This site asks a binder to cover exposed hydrophobic side chains that lie among lysines and an arginine, and to find hydrogen-bond partners for the backbone where a helix runs into a loop. The target is a polymerase beta nucleotidyltransferase domain-containing protein, possibly a single domain of it, and the binder is a nanobody. Every structure and binding outcome here is computed rather than measured.

Target sequence: MINENEKQIIITWAKKFNVRELFVFGSSLEKGSDANDIDLAVRGISPGDFFDFQGKLLRFLSKPVDVINLANKSGFTEAIEKNGVKIYEHTA

Starting nanobody: QVQLVESGGGLVQAGGSLRLSCAVSGRISSNYVAGWFRQAPGKEREFVATIDRPSGDTLYADSVKGRFTISRDTAKNMVFLQMNSLKIEDTALYYCAVREITWDILRRRYRYYPYWGQGTQVTVSS

Predicted starting complex, target first:
């Protein structure tokens, strides 16, 4: 589970990169301390900016982070959208 | 052993300024992200500003953007927070924090080692 400080850091970087939507999903919602990786999914970011966004999160968060780009539709990404928790959405 | 010593806190009137300092000492590499966090009574500790020591990249909480500036002195291994246009809601205990980032060759992953200071009180009066 991500804490409020981690959430604020994630949202602040999402705003800087003009990410449209950002979800928390998977094991980071359900697992205990052994699953301390942060699992995120994003929509509305270019491929080049996606790598830079991942790099910022790696540096500024307190634990490893995996980021999925929702631009690549699959059964997995649809499950994330259905079951994940949206923590950021760009308005307008 | 890594030590973080904050200074520069105090009592100031709304609209005023303060400059916080954090001296980073001990056995730590230069590969870290430093930051300031704050905790007001009855509230959880919150992110204020961070700076990546090697690159100088910065990040600010929305509540302080435009009013606070984080910086560092790499030669003296110090981190600063310039706080301008202070508001009553900025009253809190301000903590310096550092997160050392190392590459674990055996596990082929990054490891994160956090260090925290004891805090310095900032009180903003009307």
């Amino acid at each position: 589970m991500i804490n409020e400080n981690e959430k604020q850091i994630i949202i602040t970087w999402a705003k800087k990169f003009n990410v449209r939507e950002l979800f928390v999903f998977g094991s980071s919602l359900e697992k205990g301390s052994d699953a301390n990786d942060i699992d995120l999914a994003v929509r509305g970011i270019s491929p080049g900016d996606f790598f830079d966004f991942q790099g910022k999160l790696l540096r500024f968060l307190s634990k490893p982070v995996d980021v999925i780009n929702l631009a690549n539709k699959s059964g997995f990404t649809e499950a994330i959208e259905k079951n994940g928790v949206k923590i950021y959405e760009h308005t307008a | 052993q890594v030590q973080l010593v904050e200074s520069g806190g105090g009592l100031v009137q709304a609209g005023g300024s303060l400059r916080l300092s954090c001296a980073v000492s001990g056995r730590i590499s230069s590969n870290y992200v430093a930051g300031w966090f704050r905790q007001a009574p009855g509230k959880e500790r919150e992110f204020v500003a961070t700076i990546d020591r090697p690159s100088g990249d910065t990040l600010y909480a929305d509540s302080v953007k435009g009013r606070f500036t984080i910086s560092r002195d790499t030669a003296k291994n110090m981190v600063f927070l310039q706080m301008n246009s202070l508001k009553i809601e900025d009253t809190a205990l301000y903590y310096c924090a550092v997160r050392e980032i190392t590459w674990d060759i055996l596990r082929r992953r990054y490891r994160y080692y956090p260090y925290w200071g004891q805090g310095t009180q900032v009180t903003v009066s009307s």

Numbering is sequential along each chain, with no antibody scheme applied. One helical stretch of the target presents Asn5, Ile9, Thr12, Trp13 and Lys15. Another presents Lys56, Leu58, Arg59 and Phe60, followed by a loop from Leu61 to Pro64. At the start, the binder's framework meets the first stretch, CDR1 and CDR2 gather around the target's Arg59 and Phe60, and CDR3 reaches the loop.

## Round 1: R109I and Y112A

In the presence of R109I and Y112A, both in CDR3, predicted binding appears diminished. The binder's Arg109 forms a salt bridge with the target's Asp37, while its Tyr112 hydrogen-bonds to the backbone of target Leu58 and lies against Ser62, Lys63 and Pro64. The edits remove a charge and a ring, and the variant has no reliable placement. Either could be responsible, and the starting design stays.

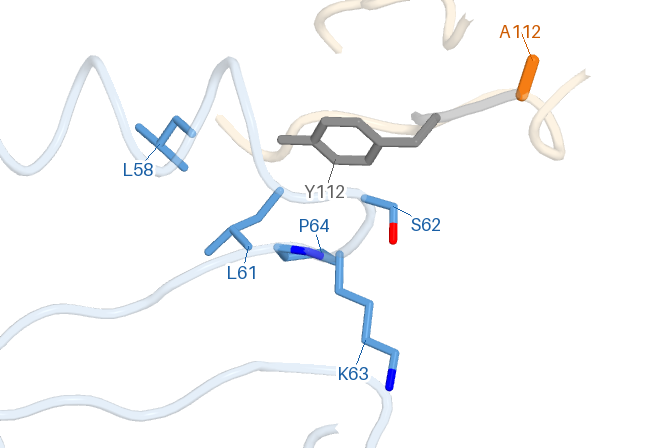
Y112A beside target Leu58 and Leu61 to Pro64, with the old side chain gray, the new one orange and the target's residues blue. These views use one predicted model apiece and draw its polar contacts as dashes; the description keeps to bonds found in a majority of the models.

## Round 2: D57S

Modelling D57S in CDR2 gives impaired binding. The binder's Asp57 pairs with the target's Lys56 and rests against Phe60. Serine is shorter and neutral, so it cannot make that salt bridge, which may be why the variant finds no dependable position.

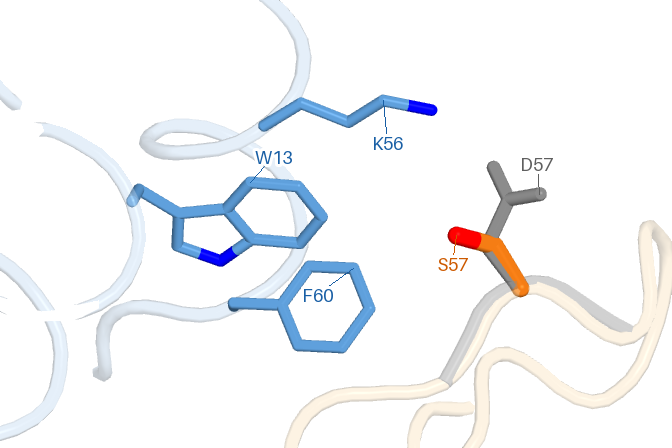
D57S overlaid on the earlier pose, near target Trp13, Lys56 and Phe60.

## Round 3: T50R and D57S

Together, T50R and D57S are expected to weaken the complex. The binder's Thr50, in CDR2, touches the target's Phe60, and arginine brings a long, charged chain to that hydrophobic spot. The docking is again uncertain. Since D57S does this alone, we learn only that arginine does not rescue it.

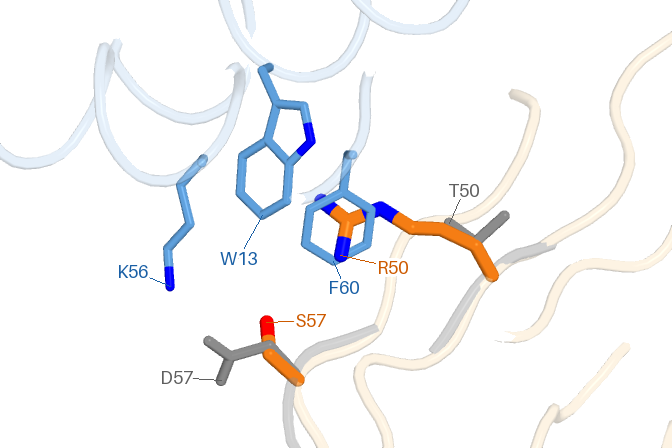
T50R and D57S overlaid on the earlier pose, near target Trp13, Lys56 and Phe60.

## Round 4: D52T and P54T

With D52T and P54T in CDR2, predicted binding deteriorates versus the running best. The binder's Asp52 forms a salt bridge with the target's Arg59 and contacts Phe60, whereas its Pro54 only grazes Arg59. No convincing complex emerges. The lost charge is a plausible cause, though replacing proline may also loosen the loop.

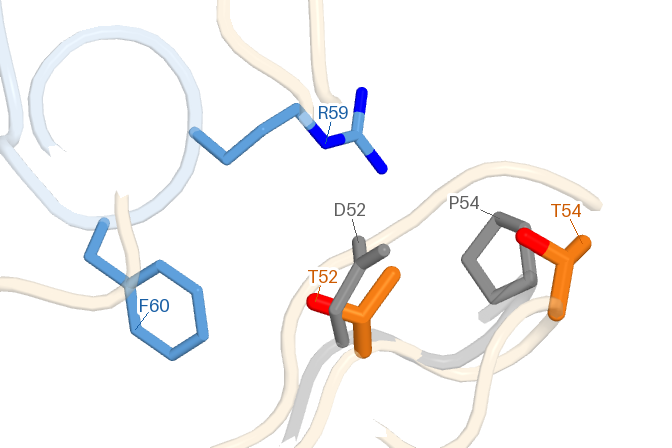
D52T and P54T overlaid on the earlier pose, beside target Arg59 and Phe60.

## Round 5: D52E and D57S

For the variant carrying D52E and D57S, the computed affinity declines. Glutamate keeps the charge that faces the target's Arg59 but holds it one carbon farther out. The binder cannot be placed with confidence, yet D57S is enough to explain that, so the longer acid remains unjudged.

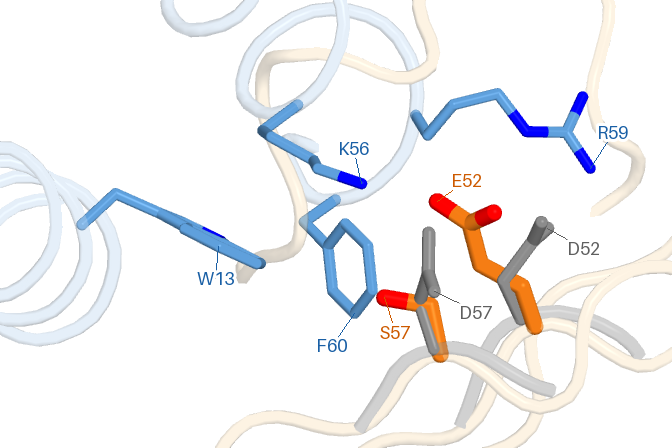
D52E and D57S overlaid on the earlier pose, with target Trp13, Lys56, Arg59 and Phe60.

## Round 6: R99N and Y110I

Under R99N and Y110I in CDR3, the predicted affinity moves sharply upward. The binder's Arg99 hydrogen-bonds to the target backbone at Arg59, Phe60 and Leu61, and Asn99 keeps just the bond to Leu61. Binder position 110 switches from a tyrosine against target Leu58 to an isoleucine against Pro64.

Removing a positive charge near a basic surface may help, as may pairing isoleucine with proline's nonpolar ring, but the effects cannot be separated. Notice that a design can give up hydrogen bonds and still gain. Both edits enter the running best.

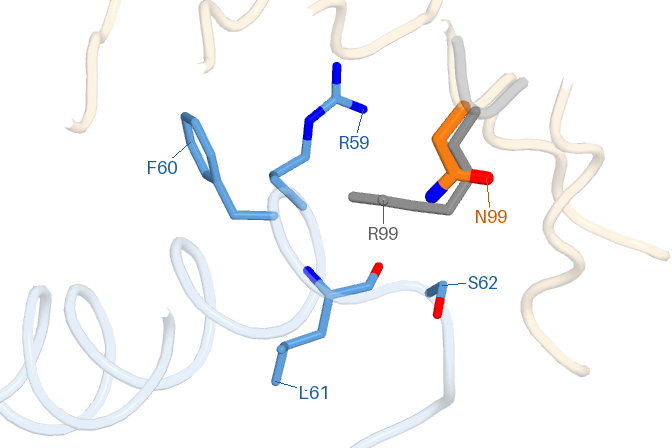
R99N beside target Arg59, Phe60, Leu61 and Ser62.

## Round 7: V33S

With V33S in CDR1, modelled binding appears greatly diminished. The binder's Val33 sits against the target's Arg59 and Phe60, and with serine there the pose becomes unreliable. A small hydroxyl probably cannot replace valine's nonpolar cover for the phenyl ring and the arginine's carbon chain.

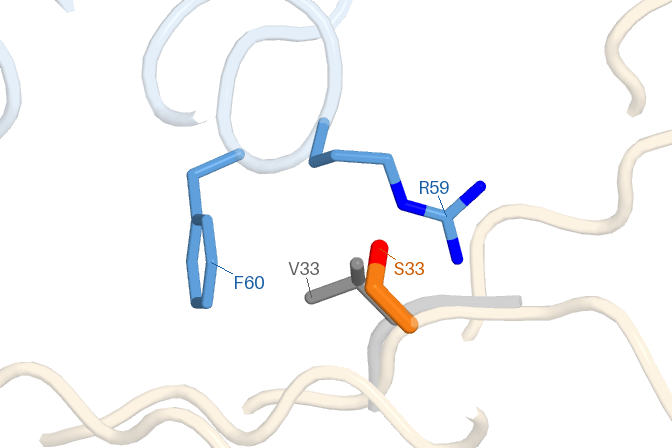
V33S overlaid on the earlier pose, next to target Arg59 and Phe60.

## Round 8: Y32L

The prediction for Y32L in CDR1 is severely impaired binding. The binder's Tyr32 hardly reaches the target's Arg59, yet the leucine variant has no trustworthy placement. Contacts do not explain this; the tyrosine may instead support the binder's own loop shape.

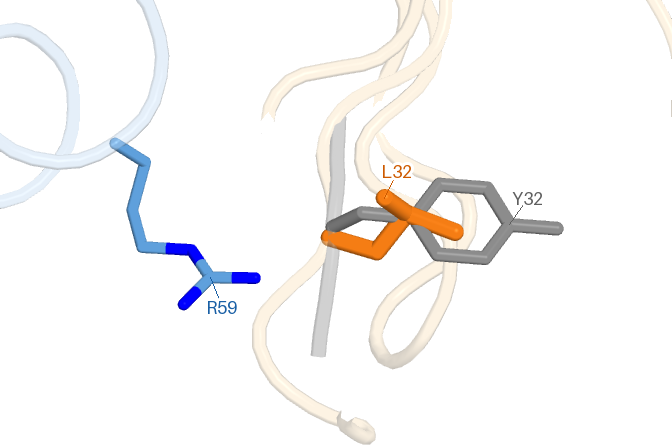
Y32L overlaid on the earlier pose, near target Arg59.

## Round 9: P54I and P114K

The pair P54I and P114K is expected to strengthen the complex. In CDR2, Ile54 only brushes the target's Arg59, as proline did, and CDR3 position 114 makes no lasting target contact with either residue. The contacts offer no explanation, although replacing prolines could let the loops settle differently. Both edits are carried forward.

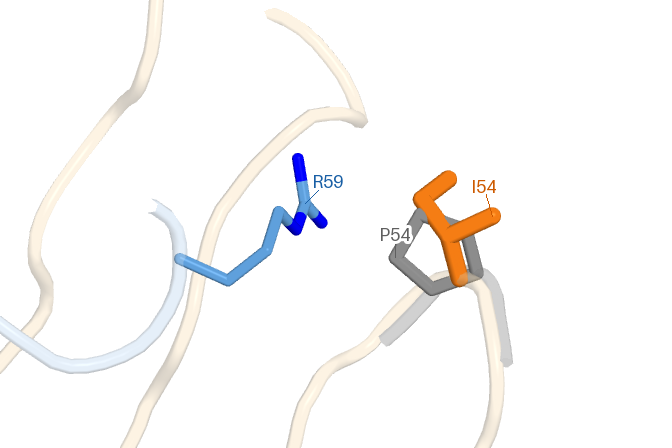
P54I near target Arg59.

## Round 10: N99Q and Y112R

With N99Q and Y112R, computed binding falls below the running best. The binder's Gln99 adds a hydrogen bond to the backbone of target Arg59 but leaves Ser62. Its Arg112 adds one to the backbone of target Leu61 but leaves Lys63 and Pro64. Elsewhere, binder Phe37 parts from target Asn5, and binder Asp57 from target Phe60. The extra bonds apparently do not repay the lost packing, and neither edit is kept.

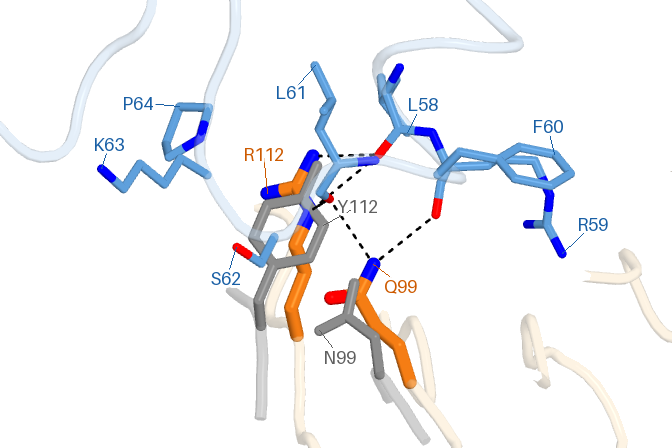
N99Q and Y112R along the target from Leu58 to Pro64.

## Round 11: Y32I and D57P

For the Y32I and D57P variant, the predicted affinity drops steeply. The binder loses its Tyr32 ring, which is marginal to the target's Arg59, along with the acid that pairs with target Lys56. Proline also constrains the CDR2 backbone. No stable placement is found, and since other single edits at both positions also fare worse, either could be the cause.

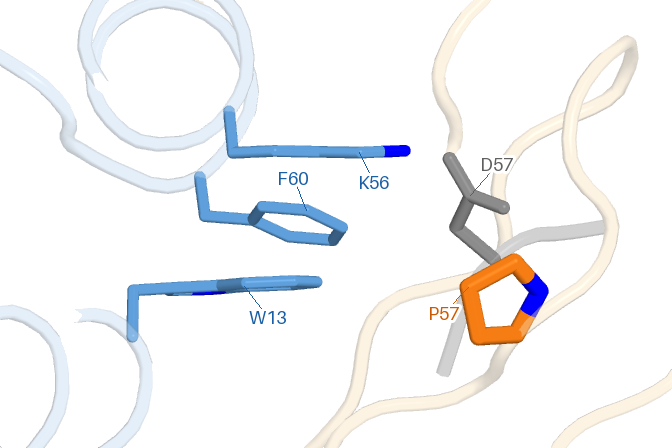
D57P near target Trp13, Lys56 and Phe60.

## Round 12: R53W and Y112H

Under R53W and Y112H, the modelled affinity moves far downward. CDR2 position 53 has no consistent target contact before or after. The binder's His112 bonds to the backbone of target Leu58 and Leu61 but no longer covers Lys63 or Pro64, and binder Asp57 slips off target Phe60. The smaller ring may fit less well, though an indirect effect of the tryptophan remains possible.

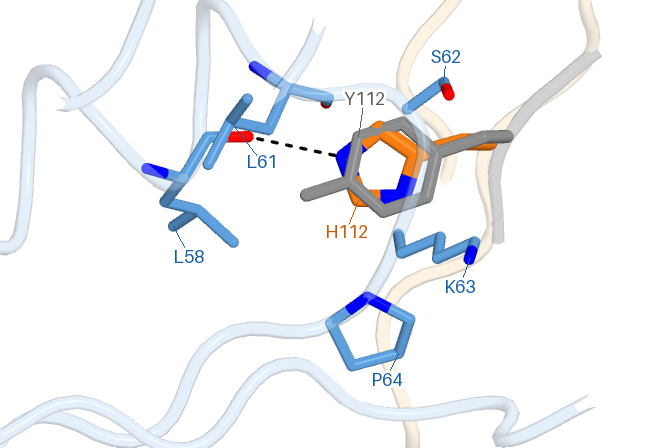
Y112H beside target Leu58 and Leu61 to Pro64.

## Round 13: D57Q

In the presence of D57Q, predicted binding appears reduced. The binder's Gln57 lies against the target's Trp13 and Phe60 but gives up the salt bridge to Lys56, and binder Asp52 loses touch with Phe60. Together with D57S, this suggests that the negative charge is worth more here than added packing.

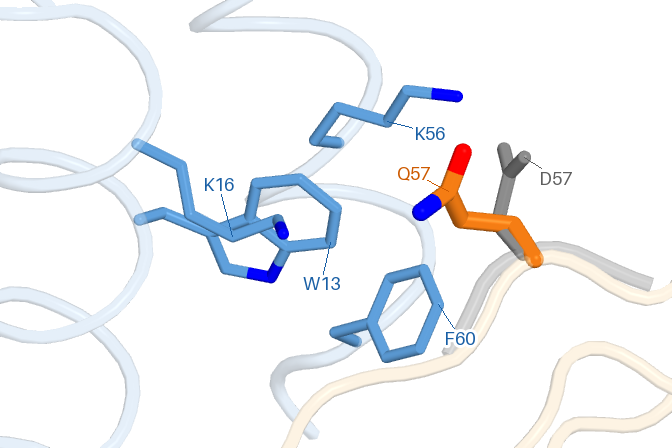
D57Q among target Trp13, Lys16, Lys56 and Phe60.

## Round 14: T50L

Modelling T50L gives improved binding. The binder's Thr50 touches only the target's Phe60, while leucine reaches Ile9 as well. The longer, nonpolar side chain probably helps by filling the space between hydrophobic residues from the two helical stretches. Leu50 joins the running best.

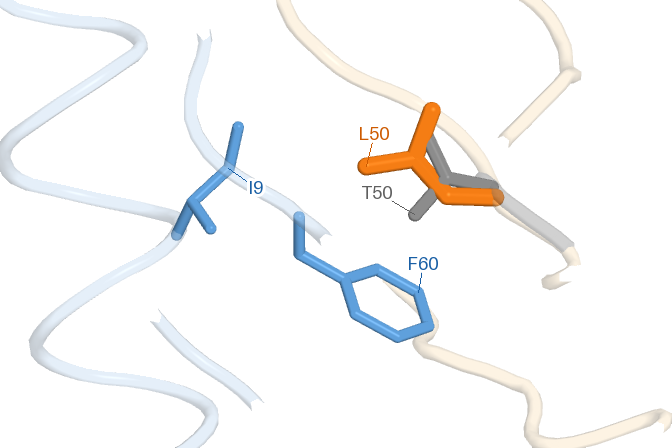
T50L beside target Ile9 and Phe60.

## Round 15: N31D and L50T

Combined, N31D and L50T are expected to weaken the complex considerably. In CDR1, the hydrogen bond from Asn31 to the target's Arg59 becomes a salt bridge, while restoring Thr50 forfeits the contact with target Ile9. The drop is larger than the previous round's gain, so Asp31 may carry a cost of its own, perhaps because the binder's Asp52 already pairs with that arginine. The running best is unchanged.

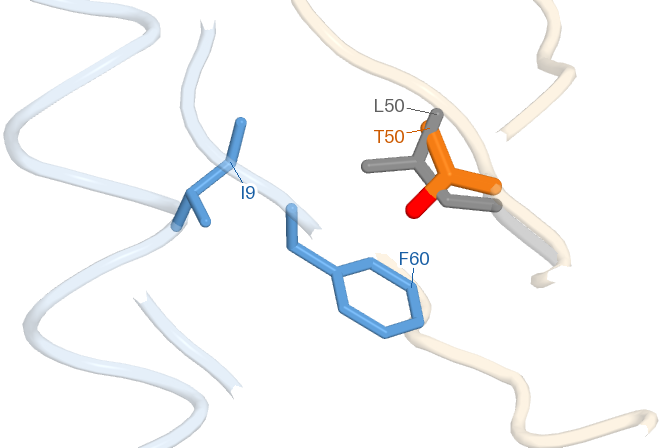
L50T beside target Ile9 and Phe60.

## Round 16: V33I and Y112N

With V33I and Y112N, predicted binding worsens relative to the running best. The binder's Ile33 keeps valine's contacts with the target's Arg59 and Phe60. Its Asn112 holds only target Ser62, by packing and a backbone hydrogen bond, and releases Leu58, Lys63 and Pro64. Binder Leu59 also leaves target Phe60, and binder Asn99 loses its bond to target Leu61. The contacts point toward the missing tyrosine, without clearing V33I.

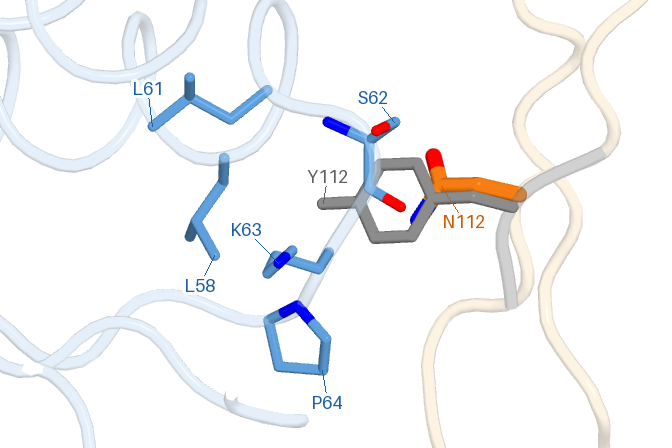
Y112N beside target Leu58 and Leu61 to Pro64.

## Round 17: T58V

For the T58V variant, the computed affinity holds about steady. This CDR2 position only skims the target's Trp13 and Lys16 with either residue, so swapping a hydroxyl for a methyl presumably changes little. The running best keeps Thr58.

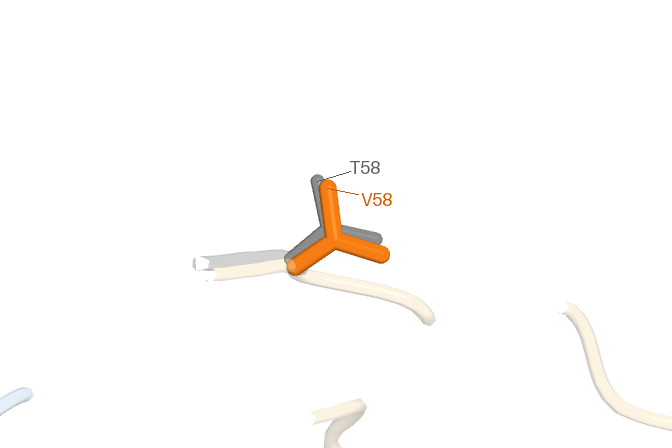
T58V, with no target residue close enough to be drawn.

## Round 18: I110S

Under I110S, the predicted affinity moves steeply downward. The binder's Ile110 rests on the target's Pro64, and the serine variant has no well-defined docking. Serine is probably too small and polar to cover the proline ring. This supports a role for Ile110, though it does not divide the credit for round 6.

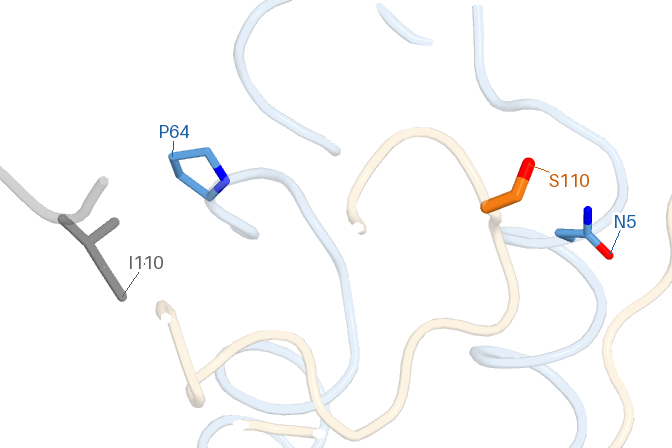
I110S overlaid on the earlier pose, with target Asn5 and Pro64.

## Round 19: D57A and Y112H

With D57A and Y112H, modelled binding appears much diminished. The binder's Ala57 has no salt bridge and scarcely reaches the target's Lys56 or Phe60. Its His112 bonds to the backbone of target Leu58 and Leu61 and touches Ser62 and Lys63, but misses Pro64. Both losses echo earlier rounds, and their shares are unknown.

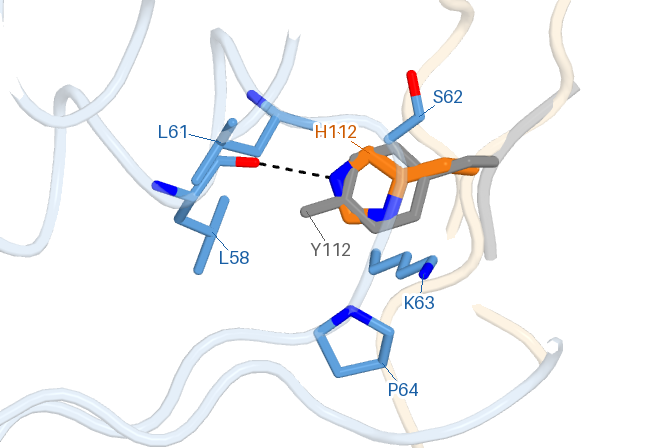
Y112H alongside target Leu58 and Leu61 to Pro64.

## The final design and what the target favors

The best design overall comes from round 14 and carries T50L, P54I, R99N, Y110I and P114K. It is predicted to bind far better than the start, with a confidently modelled interface.

Final nanobody: QVQLVESGGGLVQAGGSLRLSCAVSGRISSNYVAGWFRQAPGKEREFVALIDRISGDTLYADSVKGRFTISRDTAKNMVFLQMNSLKIEDTALYYCAVNEITWDILRRRIRYYKYWGQGTQVTVSS

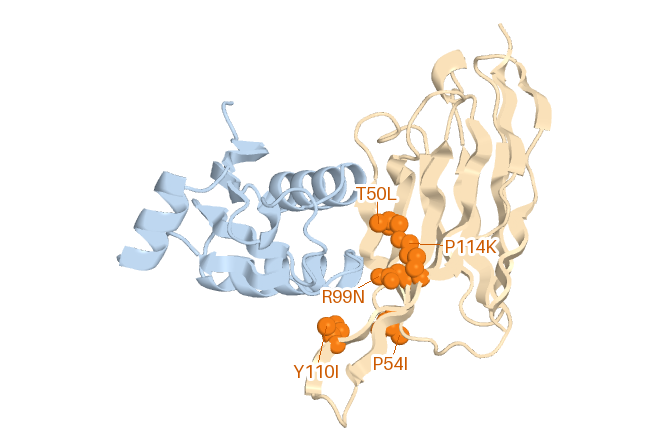
The whole final complex, with the target pale blue, the binder pale orange and side chains that differ from the start as orange spheres.

The predictions favor nonpolar cover for the target's Ile9 and Phe60, supplied by the binder's Leu50 and Leu59, with its Val33 covering Phe60 and Arg59. At the rim, they favor acids at binder positions 57 and 52, facing target Lys56 and Arg59, with the firmer evidence for Asp57. The framework contacts to target Asn5 and Lys15 are present in both the first and final designs but are never directly tested.

Along the target's loop, the favored binder has Asn99 bonding to the Leu61 backbone, hydrophobic Ile110 on Pro64, and Tyr112 combining a bond to the Leu58 backbone with broad packing. Every variant lacking Tyr112 fares worse, although each carries a second edit.

The predictions argue against serine at binder positions 33 and 110, neutralizing binder Asp57, and replacing binder Tyr32 with an aliphatic residue despite its slight contact. They also discourage adding hydrogen bonds or a salt bridge at the expense of close packing.